The site in this story asks one small protein to do two jobs at once. Part of the surface is greasy, with methionine, valine, leucine and phenylalanine side chains that are best covered by other nonpolar groups. Beside that lies a stretch crowded with charge, where lysines and arginines sit among aspartates and glutamates, so a charged side chain may find a partner or a rival only a short distance away. Between the two are histidine, threonine and glutamine, which can hydrogen-bond but lose out if they are buried without a partner.

The target was a beta-lactamase from Campylobacter sputorum, and the binder was a minibinder of 75 residues. Every structure and every verdict on binding that follows was computed; nothing was tested at the bench.

The target sequence: MLKKLFLFILFFCFSFGEELEEYISKCNNGDAKACLEAGVFYDSKEKDIIKRRELQKPLFQKGCDLGNGMSCLNLHSIYVFENKFIEALQYLKTGCENLNHPTSCQQLGLAYKMGDYGLNKDIKKAKFYYKKACKLGLQLSCNYAKEL

The starting binder: MKKLYTLPAYLPDEEGSFLIVDVEKKGDKVILHALNEDTKEEKTVTKTLEELEKEAEEKDDFAFKEAVEIIKNYL

Predicted structure:
């Protein structure tokens, strides 16, 4: 009887954001996707963009370090908003080159096409990274590579 | 033209499973290219900026609200 009541209380408490605590706990235990999910949780929970990014940054950093490419892309976007373009480019490259994340490769191709992040425009590299994203399953990038 | 850098926003559909991977502006239309990274399904949505602003007001999704503000200011 006491065990059932205790489990009921724990289950009821999960309705108030203990989902975030579970994601953070899994993230701390090496679950890269849980790091992403903990960071993304704030997209609907923290309206202050500066505070949201400060809460998200260490979570996306850990997810990226643990091999989650989407976490690297999220971290890149935070650095773009901070005008830290050297760092932003570094994490975009990590997602694409080290983690084979298709969206990161597409964005890196776009960066070379447009000369973003202090890059010189380089259509050959743009085509190279679009082709990489294409092979990784992003059909949009197959089309972009062909158009160049 | 400067591209959108807040790609971690999802389309404001019911499931929120389509990550916006590129945005184009052609006249008064905004073209959103999206990917479901789990299924590899791709989706293209074309809306006016006014339609995007309305959706951003209706949804409690601060990443999407931010993405729409960037579209307004940089495309």
């Amino acid at each position: 009887m006491l065990k059932k009541l205790f489990l009921f209380i724990l289950f009821f408490c999960f309705s108030f954001g203990e989902e975030l605590e579970e994601y953070i706990s899994k993230c701390n235990n090496g679950d890269a996707k849980a790091c992403l999910e903990a960071g993304v949780f704030y997209d609907s929970k923290e309206k202050d963009i500066i505070k949201r990014r400060e809460l998200q940054k260490p979570l996306f950093q850990k997810g990226c370090d643990l091999g989650n490419g989407m976490s690297c892309l999220n971290l890149h976007s935070i650095y773009v908003f901070e005008n830290k373009f050297i760092e932003a480019l570094q994490y975009l490259k990590t997602g694409c080159e080290n983690l084979n994340h298709p969206t990161s490769c597409q964005q890196l191709g776009l960066a070379y096409k447009m000369g973003d992040y202090g890059l010189n425009k380089d259509i050959k590299k743009a085509k190279f990274y679009y082709k990489k994203a294409c092979k990784l399953g992003l059909q949009l990038s197959c089309n972009y590579a062909k158009e160049l | 033209m400067k591209k959108l850098y807040t790609l971690p926003a999802y389309l404001p559909d019911e499931e929120g499973s389509f990550l916006i991977v590129d945005v184009e502006k052609k006249g008064d239309k905004v073209i959103l290219h999206a990917l479901n990274e789990d299924t590899k399904e791709e989706k293209t949505v074309t809306k006016t900026l006014e339609e995007l602003e309305k959706e951003a007001e209706e949804k409690d999704d601060f990443a999407f609200k931010e993405a729409v503000e960037i579209i307004k200011n940089y495309l």

Each mutant was built on the best design so far, which I'll call the parent. An edit was carried forward only when its mutant became the new parent.

The first mutant carried a single edit on the binder's third helix. Introduced into the parent, glutamate 66 to glutamine produced a predicted loss in binding to the target. In the parent, Glu66 lay against the target's Ile49 and formed salt bridges with the target's Arg52 and Arg53. The model gave no reliable placement for Gln66. A likely reason is charge: glutamine is neutral and can't form a salt bridge with either arginine. The parent stayed as it was.

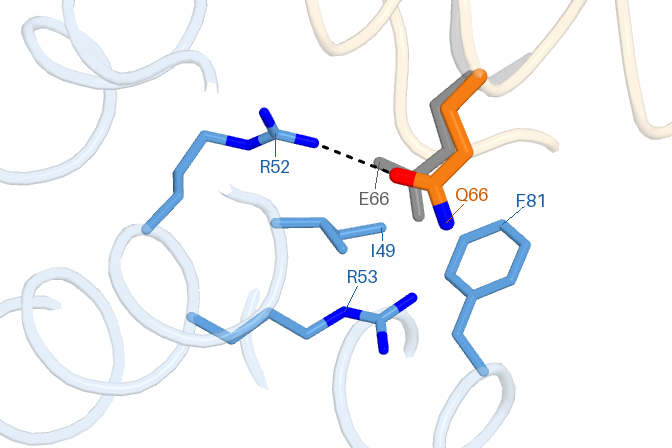
Glutamate 66 to glutamine, with the old side chain in gray, the new one in orange, and the target's Ile49, Arg52, Arg53 and Phe81 in blue. Dashes in these pictures mark polar contacts in a single prediction; a bond that most other predictions lack is treated as absent in the text.

Next came the first strand. Relative to the parent, valine 21 to isoleucine strengthened the predicted association with the target. Val21 had touched the target's Thr103, while its backbone hydrogen-bonded to Gln107. Ile21 kept both and also reached Leu138 and Leu140. The slightly larger nonpolar side chain probably covered more of that greasy patch. Ile21 went into the new parent.

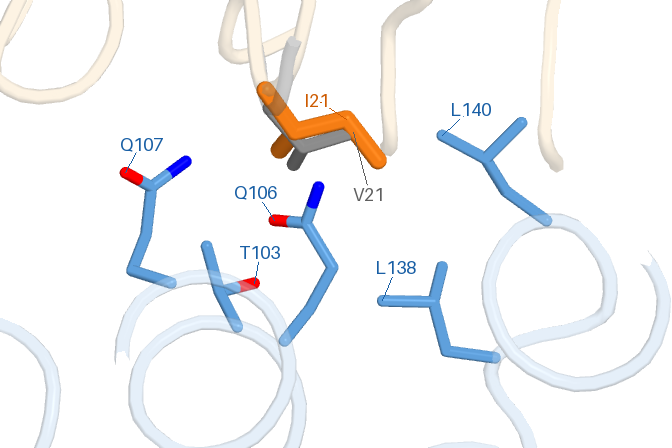
Valine 21 to isoleucine, drawn with the target's Thr103, Gln106, Gln107, Leu138 and Leu140.

The binder was then altered by aspartate 61 to arginine, in the loop before helix 3. Its predicted grip on the target was thereby loosened. Asp61 had made only slight contact with the target's Asp43, and Arg61 made no lasting contact at all. Opposite charge alone might have argued for arginine here. But the neighboring Phe62 lost its backbone-to-backbone hydrogen bond with Asp43, which may have cost more than the binder's Glu37 gained by touching the target's Met70. The parent was kept.

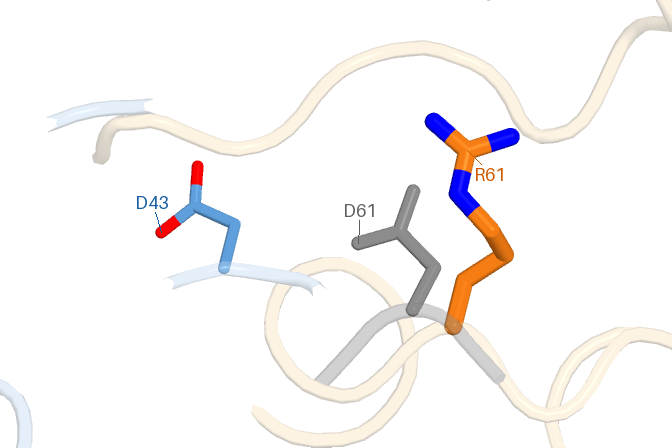
Aspartate 61 to arginine, drawn with the target's Asp43.

The next mutant had two edits. Engineered into the parent, isoleucine 21 to leucine with aspartate 38 to proline greatly loosened predicted binding to the target. Ile21 had been covering Thr103, Leu138 and Leu140, and the loop residue Asp38 had formed a salt bridge with the target's Lys33. Neither replacement was placed reliably. Proline has no charge to offer that lysine, which may be part of the answer, but the two edits were never separated. Neither was carried forward.

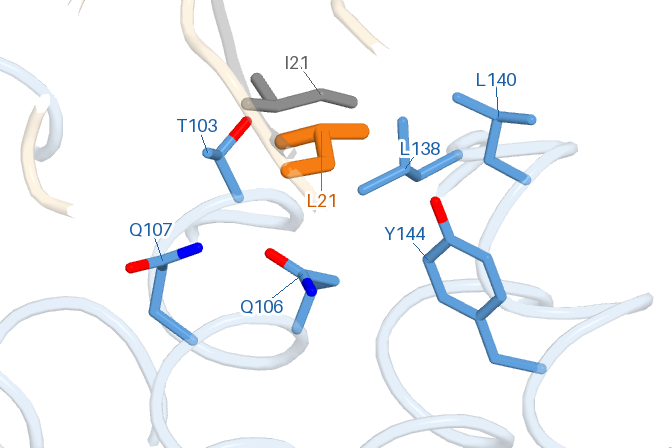
Isoleucine 21 to leucine, drawn with the target's Thr103, Gln106, Gln107, Leu138, Leu140 and Tyr144.

Back on helix 3, alanine 63 to tyrosine — the predicted call: far worse. Ala63 had sat directly against the target's Asp43. The model couldn't settle where Tyr63 would go. Size is the plausible culprit, since a bulky ring had to replace a single methyl group at a point already in contact. Ala63 remained in the parent.

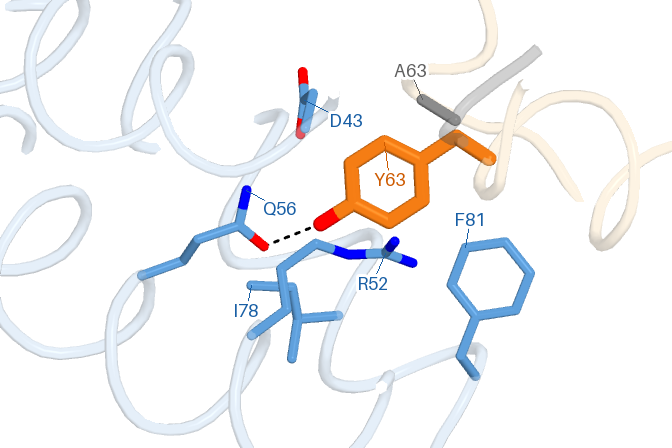
Alanine 63 to tyrosine, drawn with the target's Asp43, Arg52, Gln56, Ile78 and Phe81.

Three acidic residues changed together in the mutant that followed. For binding to the target, glutamate 37 to arginine, aspartate 60 to leucine and glutamate 66 to histidine were predicted to be strongly detrimental as a set. The binder's Glu37 had hydrogen-bonded to the target's His101 and Thr103, Asp60 had lightly brushed Ser44, and Glu66 had bridged to Arg52 and Arg53. None of the new side chains had a trustworthy position. The loss of negative charge facing those arginines probably hurt, though the set can't be divided into shares. The parent stood.

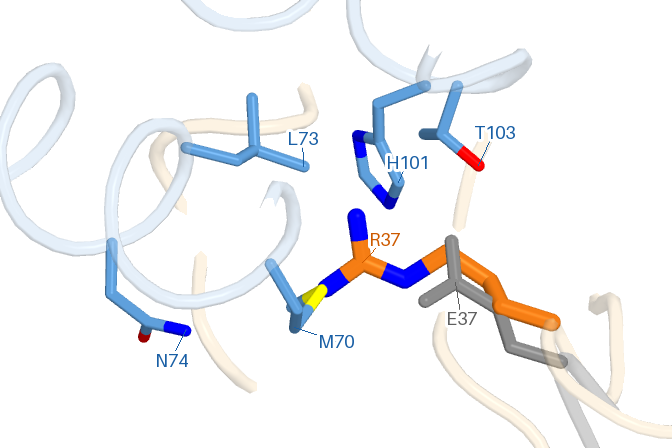
Glutamate 37 to arginine, with the mutant laid onto the earlier design's pose and the target's Met70, Leu73, Asn74, His101 and Thr103 drawn.

Another triple came next. Introduced into the parent, tyrosine 5 to arginine, glutamate 37 to phenylalanine and phenylalanine 62 to threonine produced a large predicted loss in binding to the target. In this parent, Tyr5 lay on the target's Leu110, and its backbone hydrogen-bonded to Gln107. Phe62 covered Asp43, Ser44, Glu46 and Lys47. All three replacements were left without a dependable pose. Two aromatic side chains had been given up at once, which may have uncovered both ends of the site, but no single edit can be blamed. The parent didn't change.

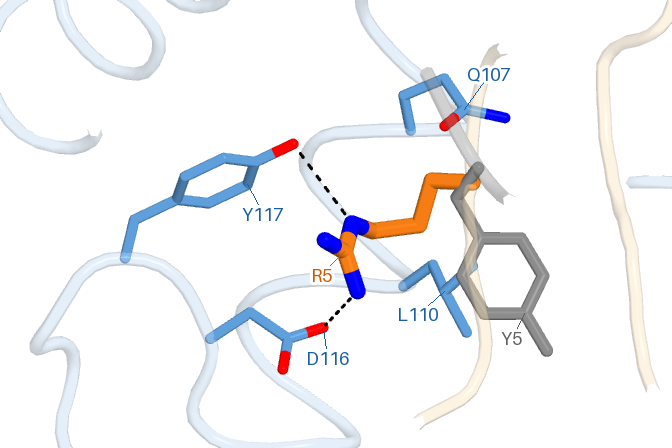
Tyrosine 5 to arginine, drawn with the target's Gln107, Leu110, Asp116 and Tyr117.

The next edit was in a loop. Relative to the parent, serine 17 to arginine strengthened the predicted association with the target. Ser17 had no lasting contact with the target. Arg17 formed a salt bridge with the target's Glu37, which is not to be confused with the binder's own Glu37. Opposite charges meeting at a previously idle position would fit the gain. Arg17 joined the parent.

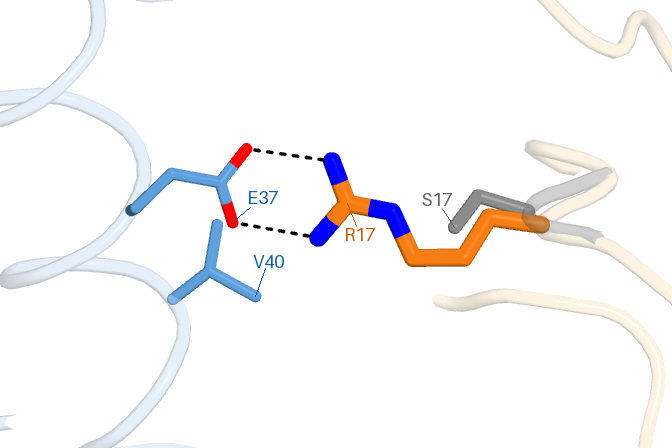
Serine 17 to arginine, drawn with the target's Glu37 and Val40.

The binder was altered once more at strand 1, by isoleucine 21 to glutamine. Its predicted grip on the target was thereby loosened. Gln21 kept contact with Thr103 and added a hydrogen bond to it, and its backbone now bonded to Gln106 instead of Gln107. What disappeared was the contact with Leu138 and Leu140. A polar side chain is a poor match for two leucines, and the extra hydrogen bond apparently didn't make up for that. Ile21 stayed.

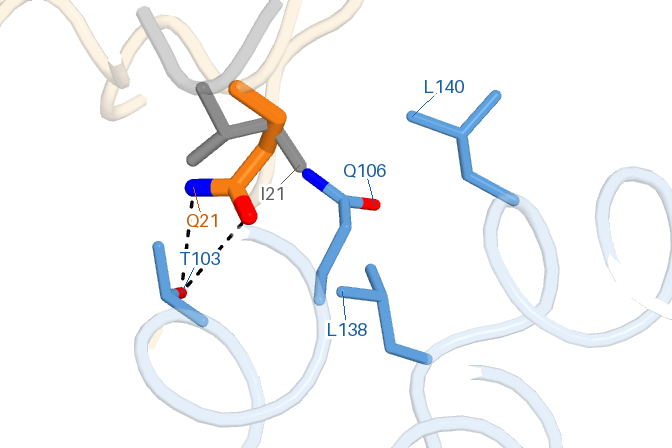
Isoleucine 21 to glutamine, drawn with the target's Thr103, Gln106, Leu138 and Leu140.

Two edits arrived together in the next mutant. Engineered into the parent, lysine 3 to tyrosine with phenylalanine 62 to tyrosine tightened predicted binding to the target. Lys3, on helix 1, had no steady partner, whereas Tyr3 rested on the target's Val80. Tyr62 reproduced every contact of Phe62, including the backbone bond with Asp43. The visible addition was therefore at position 3, where an aromatic ring suits a valine better than a charged lysine does. That's suggestive only, because the edits weren't tested apart. Both were carried forward.

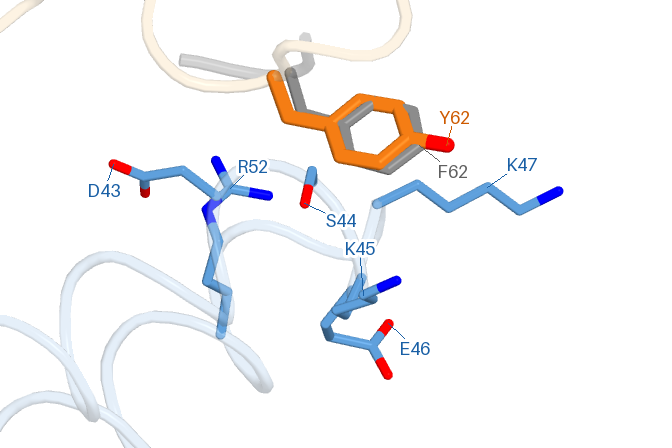
Phenylalanine 62 to tyrosine, drawn with the target's Asp43, Ser44, Lys45, Glu46, Lys47 and Arg52.

Then tyrosine 5 to arginine, glutamate 37 to tryptophan and aspartate 38 to phenylalanine — the predicted call: far worse. The parent had Tyr5 on Leu110, the binder's Glu37 hydrogen-bonded to His101 and Thr103, and Asp38 bridged to Lys33. No replacement was modelled with confidence. Two acids had become large nonpolar rings, so the partners of both probably went unsatisfied, but the contribution of each edit is unknown. The parent was retained.

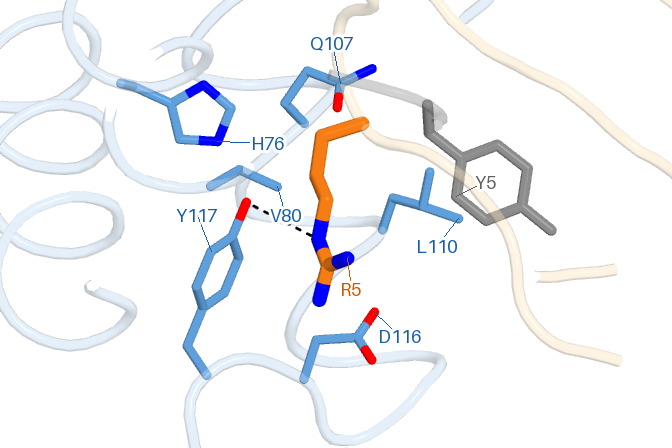
Tyrosine 5 to arginine in this second setting, drawn with the target's His76, Val80, Gln107, Leu110, Asp116 and Tyr117.

For binding to the target, isoleucine 21 to valine with leucine 35 to tyrosine was predicted to be neutral. Val21 kept only a backbone hydrogen bond, now to Gln106. Tyr35, on strand 2, held on to Leu138 as Leu35 had, and also touched the target's Pro102. Meanwhile the binder's Glu37 lost its packing against His101 and its hydrogen bond to Thr103. Gains and losses may simply have cancelled. With no improvement, the parent kept Ile21 and Leu35.

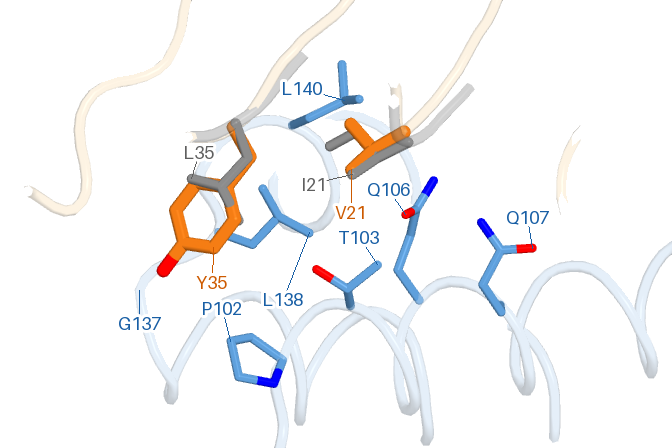
Isoleucine 21 to valine and leucine 35 to tyrosine, drawn with the target's Pro102, Thr103, Gln106, Gln107, Gly137, Leu138 and Leu140.

The following mutant had three edits. Introduced into the parent, tyrosine 5 to glutamate, glutamate 42 to aspartate and alanine 63 to serine produced a large predicted loss in binding to the target. Glu5 left Leu110 and ended up near the target's Asp116, negative beside negative, which is a likely source of trouble. Asp42 kept only a faint contact with Gln139, where Glu42 had hydrogen-bonded to the backbone of Gln139 and Leu140. Ser63 still touched Asp43 and even hydrogen-bonded to it. New contacts from Tyr10 and Arg17 to Val40, and from the binder's Glu37 to Met70, didn't rescue the mutant. Nothing was carried forward.

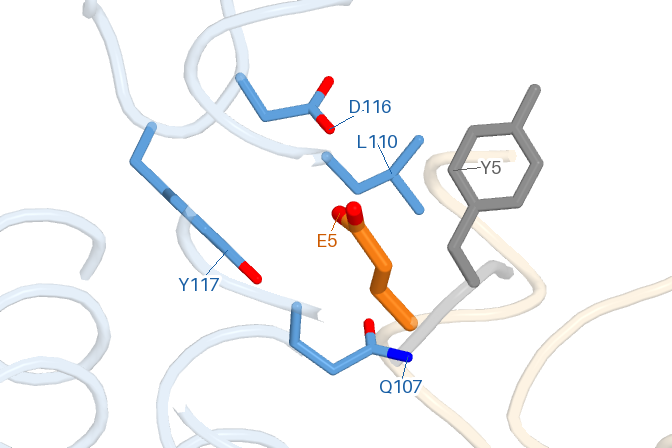
Tyrosine 5 to glutamate, drawn with the target's Gln107, Leu110, Asp116 and Tyr117.

Next came three edits away from the interface. Relative to the parent, glutamate 14 to proline, leucine 49 to isoleucine and lysine 59 to serine strengthened the predicted association with the target. None of these positions held a steady contact before or after. Elsewhere, Tyr5 picked up Val80, Asp61 came near the like-charged Asp43, and Glu66 lost its bridge to Arg53. That mixed picture doesn't explain the gain. All three edits entered the parent.

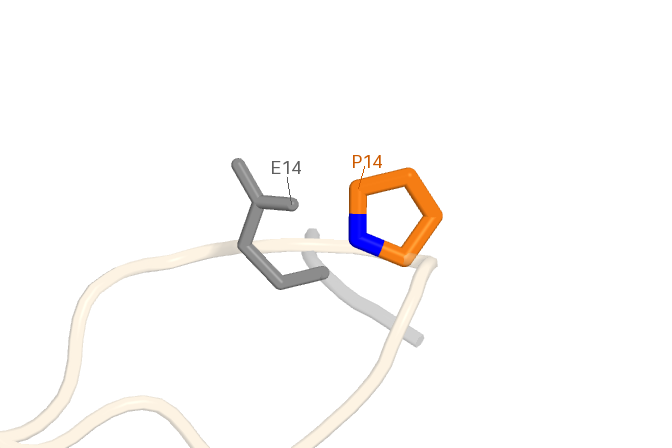
Glutamate 14 to proline, with no target residue close enough to be drawn.

The binder was altered again in its loop, by arginine 17 to glutamine. Its predicted grip on the target was thereby loosened. The salt bridge to the target's Glu37 was gone, and Gln17 found no lasting contact of its own. Tyr5 also let go of Val80. The missing positive charge is the simplest explanation, and it agrees with what arginine did when it first appeared here. Arg17 stayed.

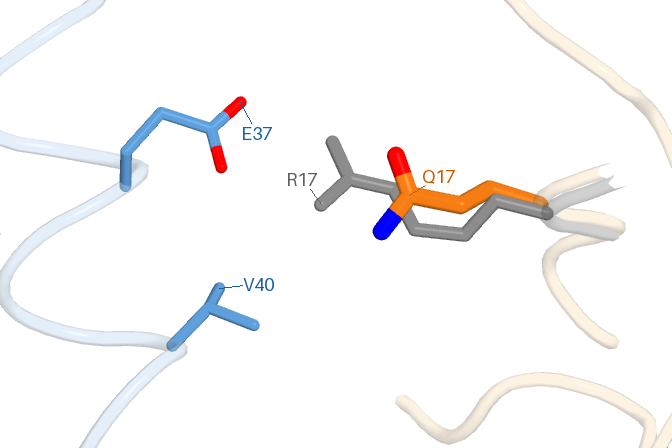
Arginine 17 to glutamine, drawn with the target's Glu37 and Val40.

Engineered into the parent, leucine 19 to histidine, glutamate 42 to aspartate and glutamate 66 to glutamine together loosened predicted binding to the target. His19 still touched Met70, as Leu19 had. Asp42 made only weak contact with Gln139 and Leu140. Gln66 stayed on Ile49 but no longer bridged to Arg52. Ile21 lost its backbone bond to Gln107, Leu35 its contact with Leu138, and the binder's Glu37 its packing on His101, while Tyr10 gained Val40. The lost charge at position 66 probably contributed, given the single edit there, but the rest can't be apportioned. The parent was unchanged.

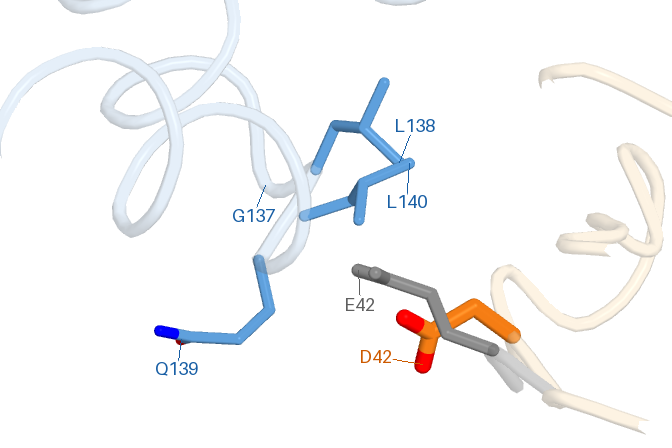
Glutamate 42 to aspartate, drawn with the target's Gly137, Leu138, Gln139 and Leu140.

On strand 3, glutamate 42 to leucine — the predicted call: worse. Glu42's side chain had hydrogen-bonded to the backbone of Gln139 and Leu140 while lying against Leu138 and Gln139. Leu42 kept only a slight touch on Leu140, and Tyr62 lost its contact with Asp43. Leucine can't form those side-chain hydrogen bonds, which is probably what mattered. Glu42 stayed in place.

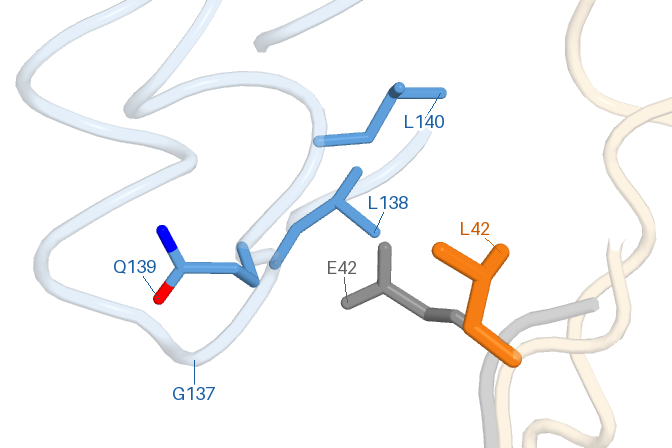
Glutamate 42 to leucine, drawn with the target's Gly137, Leu138, Gln139 and Leu140.

That closed the series. The overall best was the parent that already held Tyr3, Pro14, Arg17, Ile21, Ile49, Ser59 and Tyr62, and it was predicted to bind far better than the starting design.

The final binder: MKYLYTLPAYLPDPEGRFLIIDVEKKGDKVILHALNEDTKEEKTVTKTIEELEKEAEESDDYAFKEAVEIIKNYL

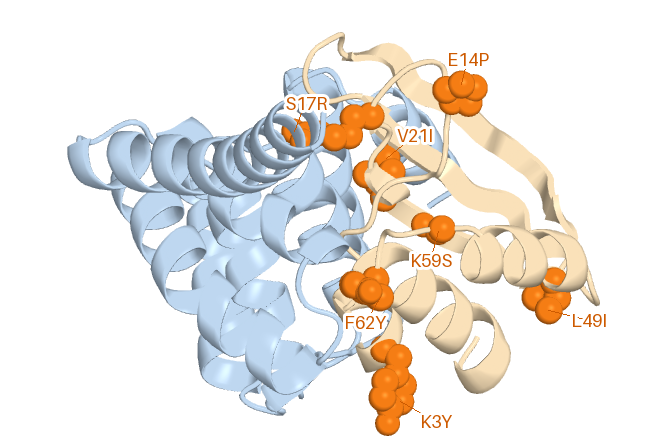
The whole final complex, with the target in pale blue, the binder in pale orange, and the side chains that differ from the start as orange spheres.

So what did this target want from a binder, as far as the predictions went? At position 21 they favored isoleucine, a nonpolar side chain that reached Thr103, Leu138 and Leu140. Valine and glutamine did worse there as single changes, and leucine failed only in company. On the charged side, they favored arginine at 17 facing the target's Glu37, and glutamate at 66 facing Arg52, each supported by a single edit that removed the charge. Glutamate at 42 was favored for its side-chain hydrogen bonds to the target's backbone, and leucine was a poor substitute. Position 63 called for something small: tyrosine was strongly disfavored, and serine was seen only within a losing set.

Other lessons were softer. Tyr5, Glu37 and Asp38 were replaced only in combinations, all of them far worse, so keeping an aromatic at 5 and acids at 37 and 38 was the cautious reading. An aromatic at 62 looked sensible, with tyrosine matching phenylalanine's contacts. Tyrosine at 3 came in with a winning pair, but its share was never isolated. Leucine at 35 could become tyrosine, alongside a change at 21, without a predicted net change.

The things to avoid were neutralizing a working salt bridge, placing a negative charge by Asp116, and crowding the contact at Asp43. Arginine at 61 was also a warning that matching charges on paper wasn't enough. And the edits at 14, 49 and 59 were a reminder that a predicted gain can come from residues that never touch the target, for reasons the contacts don't reveal.